Client: My target is a DUF433 domain-containing protein from the Terrabacteria group, and I have a 74-residue minibinder for a mostly helical, arginine-rich site on it.

Target: MTLTVVAETAPLRENDGVMLVGNTRVPLDTVITVFNQGMTAEEIVCRYPSLNLADVYGTISFYLNHQEEVEIYLEKRRRQSQEIRVMNQTRFDSKVLRDRLLARKTDY

Starting binder: DEAIRRLVAEARRMAAGIPDPEEDELEAQEAVFRVLVEMEDRAVARGLSEEEIIRLFRLIREVMKERGLLPPNQ

The predicted pose of the binder on its target:
């Protein structure tokens, strides 16, 4: 018998538009961010103990082979996060809150 | 004042379930949004005045800052 060489699927799954690593809730975003900051795969597993090492290396490999596609995905996520951050900040603004409360009283 | 304290306590309990923004900032901000929408609805349903709701949201802002969900100077 010889060693059978099988191409592995990237250890990523989609849940509601979010790419997650393996069977965890750790986003692709998180792994790629700390990898680009210089963290080794072993250090990543230490920080996020739900990850296994093979999934971290598989994720990094996928990123390195699909860098442009992954960076487009991450940019979309950053933009969505910024939009929600701005919306949250405006909900604390007293003027915006007064206007919204007034609109609730005058429902059509 | 009692109604505001109760609502702040409710907001604090809801905020405790929000995931760490360093792990997933988008999910954390979405959870913050859901808490703010819910707290406004509760405040209106319980008959708080406009001024009471504004006071409530100042206190909720401090709760979110304490938990690292908002920057300290906002």
């Amino acid at each position: 018998m010889t060693l059978t060489v099988v191409a592995e699927t990237a250890p990523l799954r989609e849940n509601d538009g979010v790419m997650l690593v393996g069977n965890t809730r750790v986003p692709l975003d998180t792994v790629i961010t700390v990898f680009n900051q210089g963290m080794t795969a072993e250090e990543i597993v230490c920080r996020y103990p739900s990850l296994n090492l093979a999934d971290v290396y598989g994720t990094i490999s996928f990123y390195l082979n699909h860098q442009e596609e992954v960076e487009i995905y991450l940019e979309k996520r950053r933009r969505q996060s910024q939009e929600i951050r701005v919306m949250n900040q405006t909900r604390f603004d007293s003027k915006v809150l007064r206007d919204r409360l007034l609109a609730r009283k005058t429902d059509y | 004042d009692e109604a505001i304290r109760r609502l702040v306590a409710e907001a604090r309990r809801m905020a405790a379930g929000i995931p760490d923004p360093e792990e997933d900032e988008l999910e954390a901000q979405e959870a913050v949004f859901r808490v703010l929408v819910e707290m406004e609805d509760r405040a209106v349903a319980r008959g708080l005045s406009e001024e009471e709701i504004i006071r409530l949201f100042r206190l909720i802002r401090e709760v979110m800052k304490e938990r690292g969900l908002l920057p300290p100077n906002q």

Consultant: Every structure and binding effect we discuss is computed, not measured. The binder meets the site through helices 2 and 3 and their flanking loops. Each new design is compared with the best so far, the working design.

Client: What does Phe57→Val do in the binder's helix 3?

Consultant: Predicted affinity falls sharply. Phe57 rests against target Phe92 and Leu97, and with valine the binder cannot be placed reliably. Valine is probably too short to cover that hydrophobic patch. Phe57 stays.

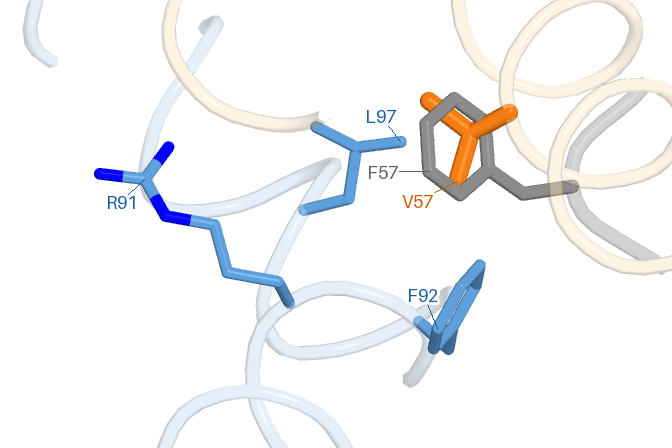
Phe57→Val beside target Arg91, Phe92 and Leu97, with the old side chain gray, the new one orange and target residues blue. In every panel, a dashed line is a polar contact in that particular model; a bond that most other predictions lack is treated as absent in the text.

Client: And Glu30→Lys and Val32→Leu in helix 2, with Glu50→Asp in helix 3?

Consultant: Together they are predicted to boost binding, making this the working design. Positions 30 and 32 still meet target Ile84 and Asn88, respectively. Position 50 stays against target Leu101, but its salt bridge moves from Arg98 to Lys105. No single substitution can take the credit.

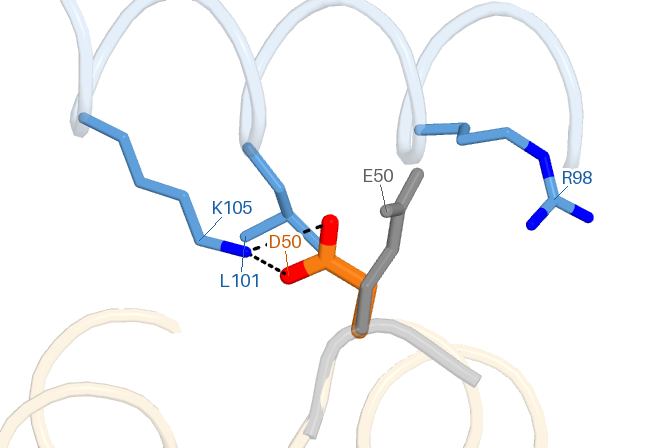
Glu50→Asp with target Arg98, Leu101 and Lys105.

Client: What about Ile54→Met in helix 3?

Consultant: Predicted affinity holds steady, so Ile54 remains. Both nonpolar side chains lie against target Leu97 and Arg98, apparently doing the same job.

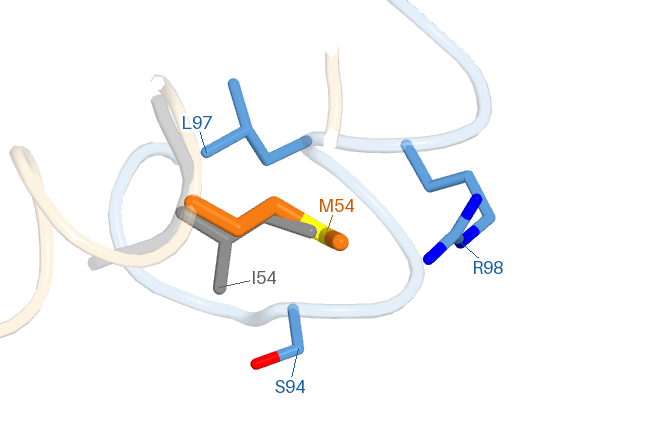
Ile54→Met with target Ser94, Leu97 and Arg98.

Client: Phe33→Tyr, in helix 2?

Consultant: It leaves predicted binding about level and is not kept. Either ring contacts target Met87 and Arg91, and the backbone hydrogen bond with Asn88 persists. The added hydroxyl finds no evident partner.

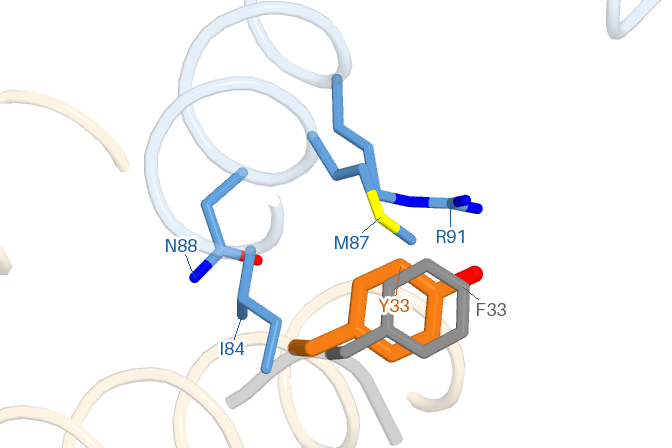
Phe33→Tyr with target Ile84, Met87, Asn88 and Arg91.

Client: How do Leu32→Tyr, Glu51→Leu and Ile60→Leu fare, across both helices?

Consultant: They are predicted to diminish binding greatly, and are dropped. Leu51 cannot form glutamate's salt bridge to target Arg98, and Leu60 loses isoleucine's steady contact with target Phe92. Tyr32 still touches target Asn88, but binder Phe33 loses its backbone hydrogen bond there. Any of these could contribute.

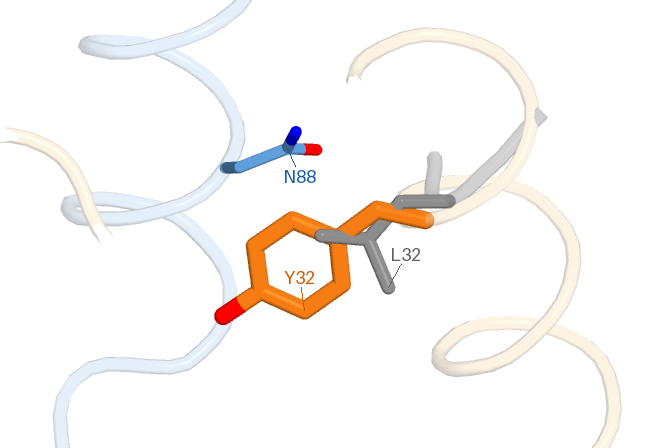
Leu32→Tyr with target Asn88.

Client: What happens with Glu23→Ile, in the loop before helix 2?

Consultant: Predicted affinity rises, and Ile23 joins the working design. Glutamate offers only a backbone hydrogen bond to target Thr30. Isoleucine keeps it and nestles against target Val26 and Tyr48, plausibly burying nonpolar surface. Nearby, binder Glu22 gains a backbone hydrogen bond to Tyr48, and binder Glu25 settles against target Arg85.

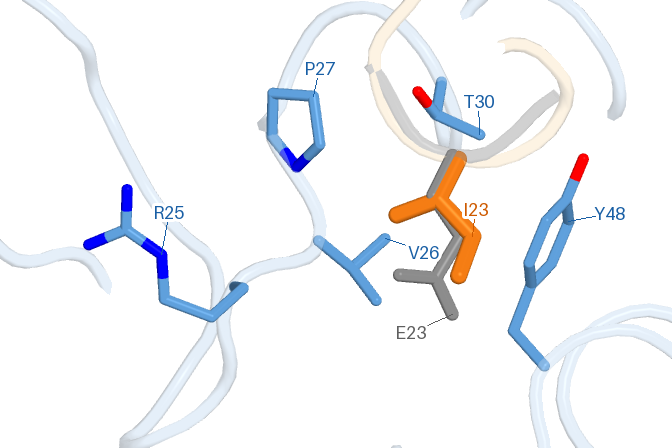
Glu23→Ile with target Arg25, Val26, Pro27, Thr30 and Tyr48.

Client: And Glu22→Tyr in that loop, with Lys30→Asp and Val37→Tyr in helix 2?

Consultant: Predicted affinity falls steeply, so none is adopted. In the working design, Glu22 has its backbone bond to target Tyr48, while Lys30 and Val37 only graze target Ile84 and Arg91. The new design has no dependable placement, so contacts cannot identify the cause.

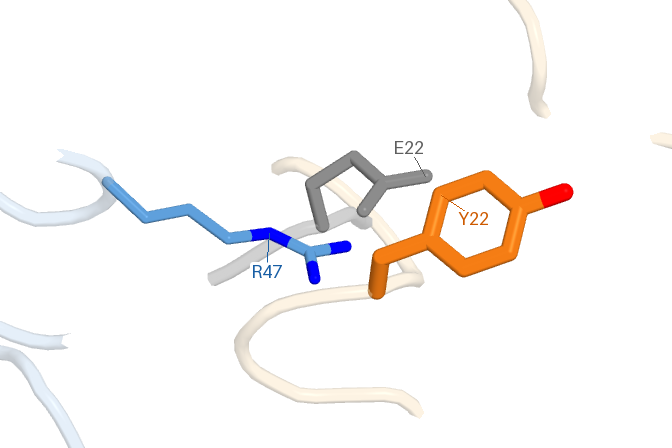
Glu22→Tyr, overlaid on the earlier design's pose, with target Arg47.

Client: What about Leu26→Thr and Val44→Asn in helix 2, plus Leu70→Met in the tail loop?

Consultant: This set is predicted to diminish binding and is left behind. Leu26 covers target Gln80 and Ser81, whereas threonine contacts only Ser81, albeit with a hydrogen bond. Asn44 largely gives up valine's contact with target Arg104, while Met70 preserves the contact with target Phe92. Lost packing may outweigh the new bond.

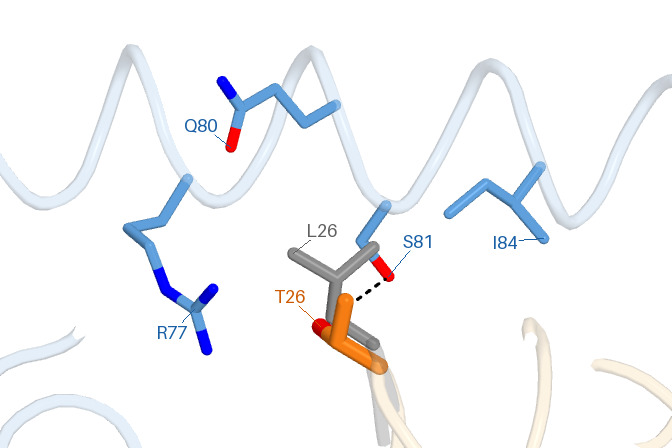
Leu26→Thr with target Arg77, Gln80, Ser81 and Ile84.

Client: Gln29→Val and Glu40→Arg in helix 2, with Glu51→Asp in helix 3?

Consultant: There is a large fall in predicted affinity, and the working design stands. Gln29 normally lies against target Ile84 and Arg85 and hydrogen-bonds to Asn88. Glu40 forms salt bridges with target Arg91, Arg100 and Arg104, as Glu51 does with Arg98. Arg40 would plausibly be repelled, but no trustworthy complex emerges, and the substitutions cannot be separated.

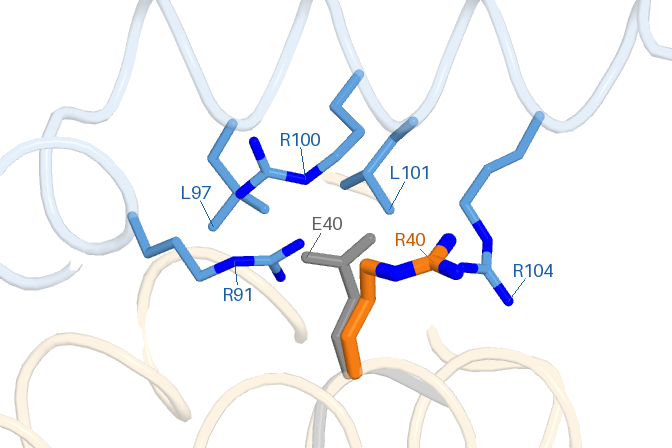
Glu40→Arg, overlaid on the earlier design's pose, with target Arg91, Leu97, Arg100, Leu101 and Arg104.

Client: What does Glu40→Ser do alone?

Consultant: It is predicted to diminish binding, so Glu40 stays. Short, neutral serine forfeits those salt bridges and merely brushes target Arg91. Binder Phe33 and Val44 also lose their packing against the arginines. This suggests the positive cluster needs an acidic partner.

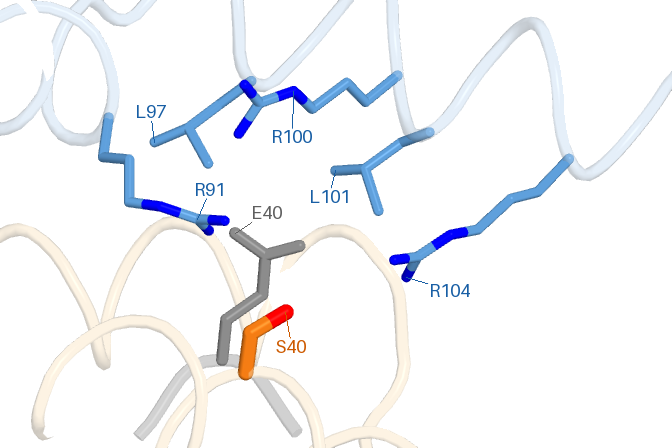
Glu40→Ser with target Arg91, Leu97, Arg100, Leu101 and Arg104.

Client: And Asp50→Ala in helix 3?

Consultant: Predicted affinity hardly moves, and Asp50 is retained. Alanine loses the salt bridge to target Lys105 and most contact with Leu101. Perhaps a charge pair at the interface's edge gains little over interacting with water.

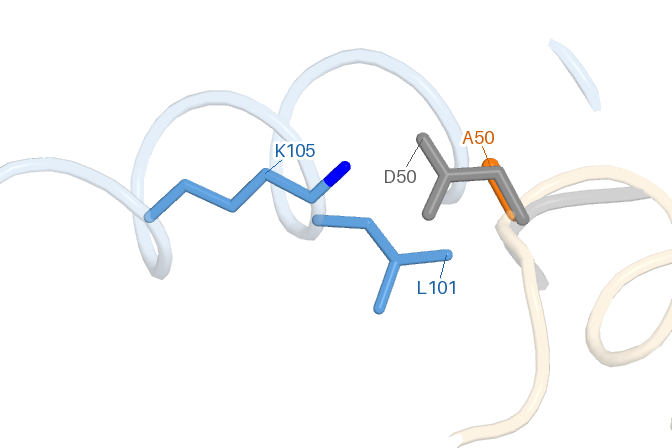
Asp50→Ala with target Leu101 and Lys105.

Client: Ile54→Ala, a turn along?

Consultant: Binding is predicted to stay much the same, so the working design does too. Alanine only skims target Leu97 and leaves Arg98, which also loses its salt bridge with binder Glu51. A new hydrogen bond from binder Arg61 to the backbone of target Phe92 may compensate, or bulk here may simply matter little.

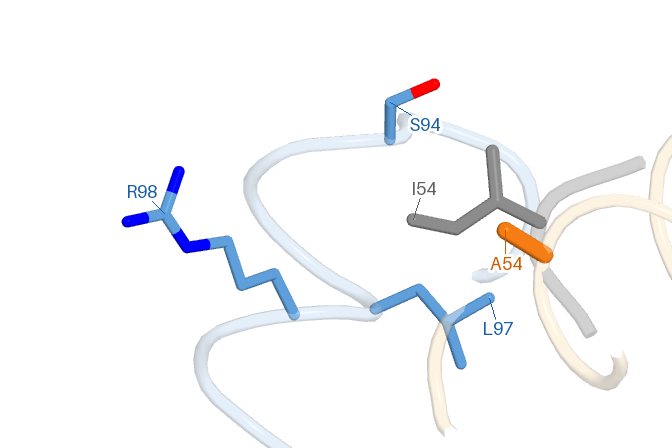
Ile54→Ala with target Ser94, Leu97 and Arg98.

Client: How about Arg58→Gln, in the same helix?

Consultant: No real change in binding is predicted, and Arg58 remains. Both side chains scarcely reach target Ser94, consistent with a peripheral position.

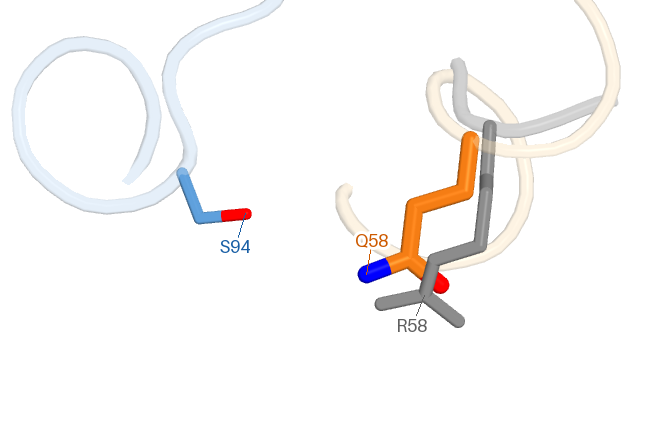
Arg58→Gln with target Ser94.

Client: What if Glu40→Ile, Phe57→Tyr and Arg58→Met come together?

Consultant: Predicted affinity falls a long way, and all are discarded. Ile40 trades the arginine salt bridges for contact with target Leu101. Tyr57 stays against target Phe92 and Leu97, adding a hydrogen bond to Phe92's backbone, while Met58 has no lasting contact. Given the serine result, the missing acid is a likely contributor.

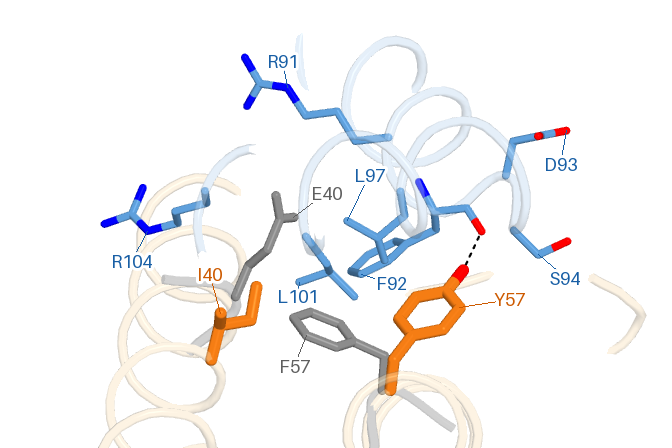
Glu40→Ile and Phe57→Tyr with target Arg91, Phe92, Leu97, Leu101 and Arg104.

Client: And Phe33→Trp in helix 2?

Consultant: Predicted affinity is essentially unchanged, so Phe33 stays. The larger ring keeps target Met87 and Arg91 and adds packing against Asn88, while binder Glu25 loses its packing on target Arg85. There seems to be room for bulk, but no reward.

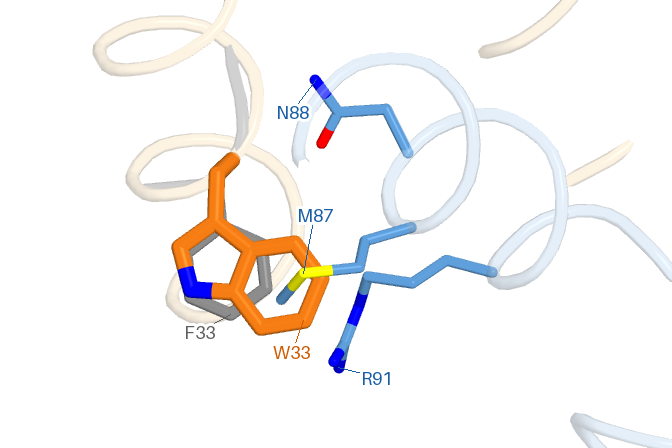
Phe33→Trp with target Met87, Asn88 and Arg91.

Client: Leu32→Tyr, Phe33→Asn and Asp41→Ser, all in that helix?

Consultant: The combination is predicted to diminish binding severely and is not carried forward. Tyr32 still meets target Asn88. Asn33 hydrogen-bonds there too, but abandons the ring's contacts with target Met87 and Arg91. Ser41 loses the salt bridge to target Arg104, and binder Glu40 loses its bridge to Arg91. Packing and charge pairing may both be responsible.

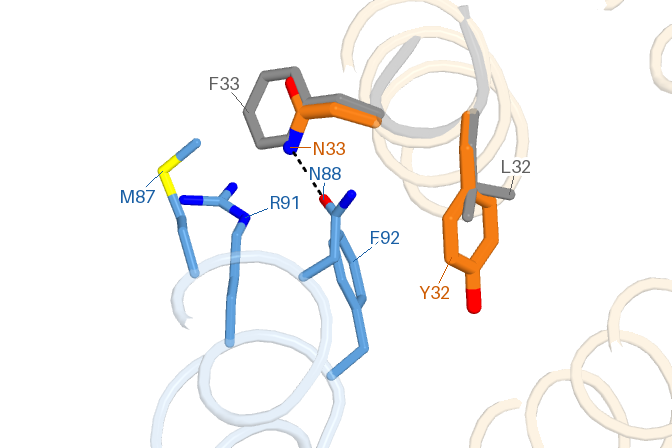
Phe33→Asn and Leu32→Tyr with target Met87, Asn88, Arg91 and Phe92.

Client: What of Val44→Glu, Ile60→Trp and Leu70→Thr, spanning both helices and the tail?

Consultant: Predicted affinity falls heavily, leaving the working design in place. Glu44 adds a salt bridge to target Arg104. Around target Phe92, Trp60 keeps contact and binder Met64 joins in, but Thr70 lets go. Binder Phe33 and Glu40 also lose packing on target Arg91 and Arg100, respectively. The altered fit may cost more than the new bridge supplies.

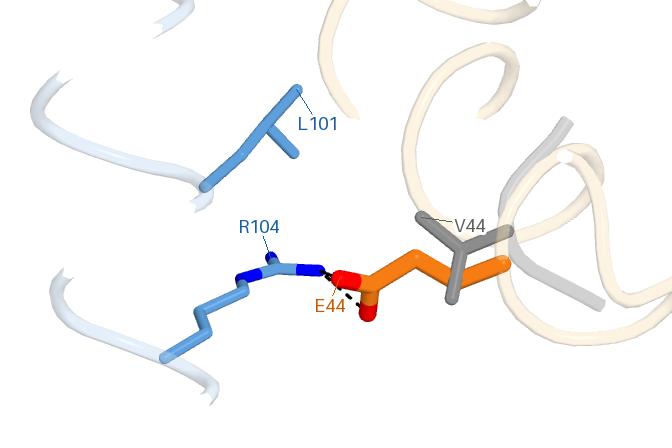
Val44→Glu with target Leu101 and Arg104.

Client: Ile23→Asp, in the loop before helix 2?

Consultant: That is predicted to diminish binding, so Ile23 remains. The backbone bond to target Thr30 survives, but packing against Val26 and Tyr48 disappears, along with binder Glu22's bond to Tyr48. Both acids trail isoleucine here, supporting a hydrophobic preference.

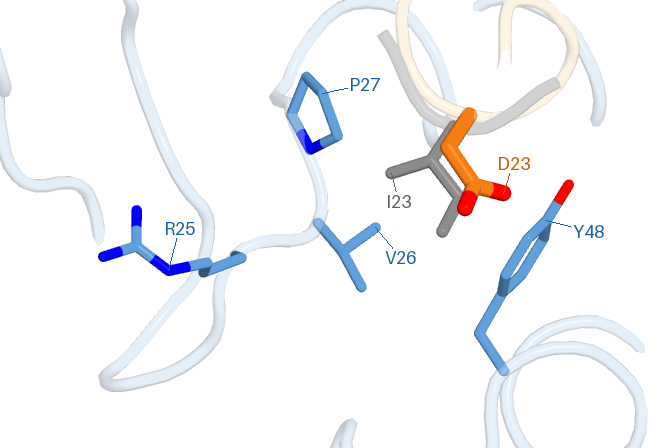
Ile23→Asp with target Arg25, Val26, Pro27 and Tyr48.

Client: And Phe33→Met in helix 2?

Consultant: Predicted binding is comparable, and Phe33 is kept. Methionine only lightly touches target Ile84, Met87 and Asn88, without phenylalanine's firm packing or backbone bond. The contacts do not explain this tolerance, but a ring appears unnecessary.

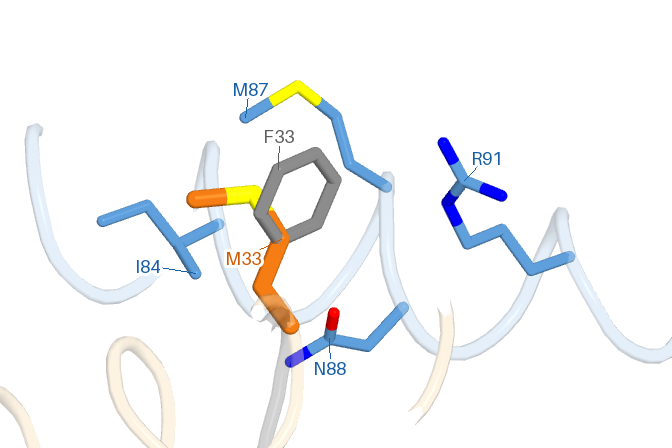
Phe33→Met with target Ile84, Met87, Asn88 and Arg91.

Client: Which design is best overall?

Consultant: The one carrying Glu23→Ile, Glu30→Lys, Val32→Leu and Glu50→Asp. Its interface is confidently modelled, and its predicted binding is far better than the starting binder's.

Final binder: DEAIRRLVAEARRMAAGIPDPEIDELEAQKALFRVLVEMEDRAVARGLSDEEIIRLFRLIREVMKERGLLPPNQ

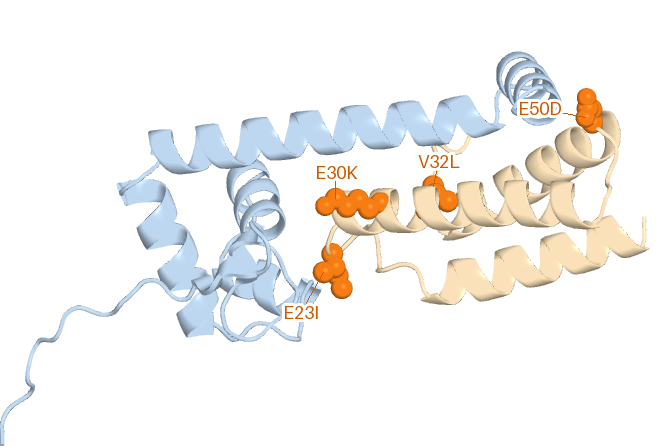
The final complex, with the target pale blue, the binder pale orange and side chains that differ from the start as orange spheres.

Client: So what does this target want from a binder?

Consultant: The predictions most clearly favor a hydrophobic residue at binder position 23 against target Val26 and Tyr48, an acid at 40 among target Arg91, Arg100 and Arg104, and a large nonpolar side chain like phenylalanine at 57 against target Phe92 and Leu97.

Less certainly, since the evidence comes from combined substitutions, they favor keeping binder Leu26, Gln29, Asp41, Val44, Ile60 and Leu70. Position 33 accepts aromatics or methionine, and 50, 54 and 58 tolerate the substitutions tried.

They argue against an acid at 23, a neutral or positive residue at 40, and shrinking 57. Even on this arginine-rich surface, a salt bridge's predicted value depends on where it sits.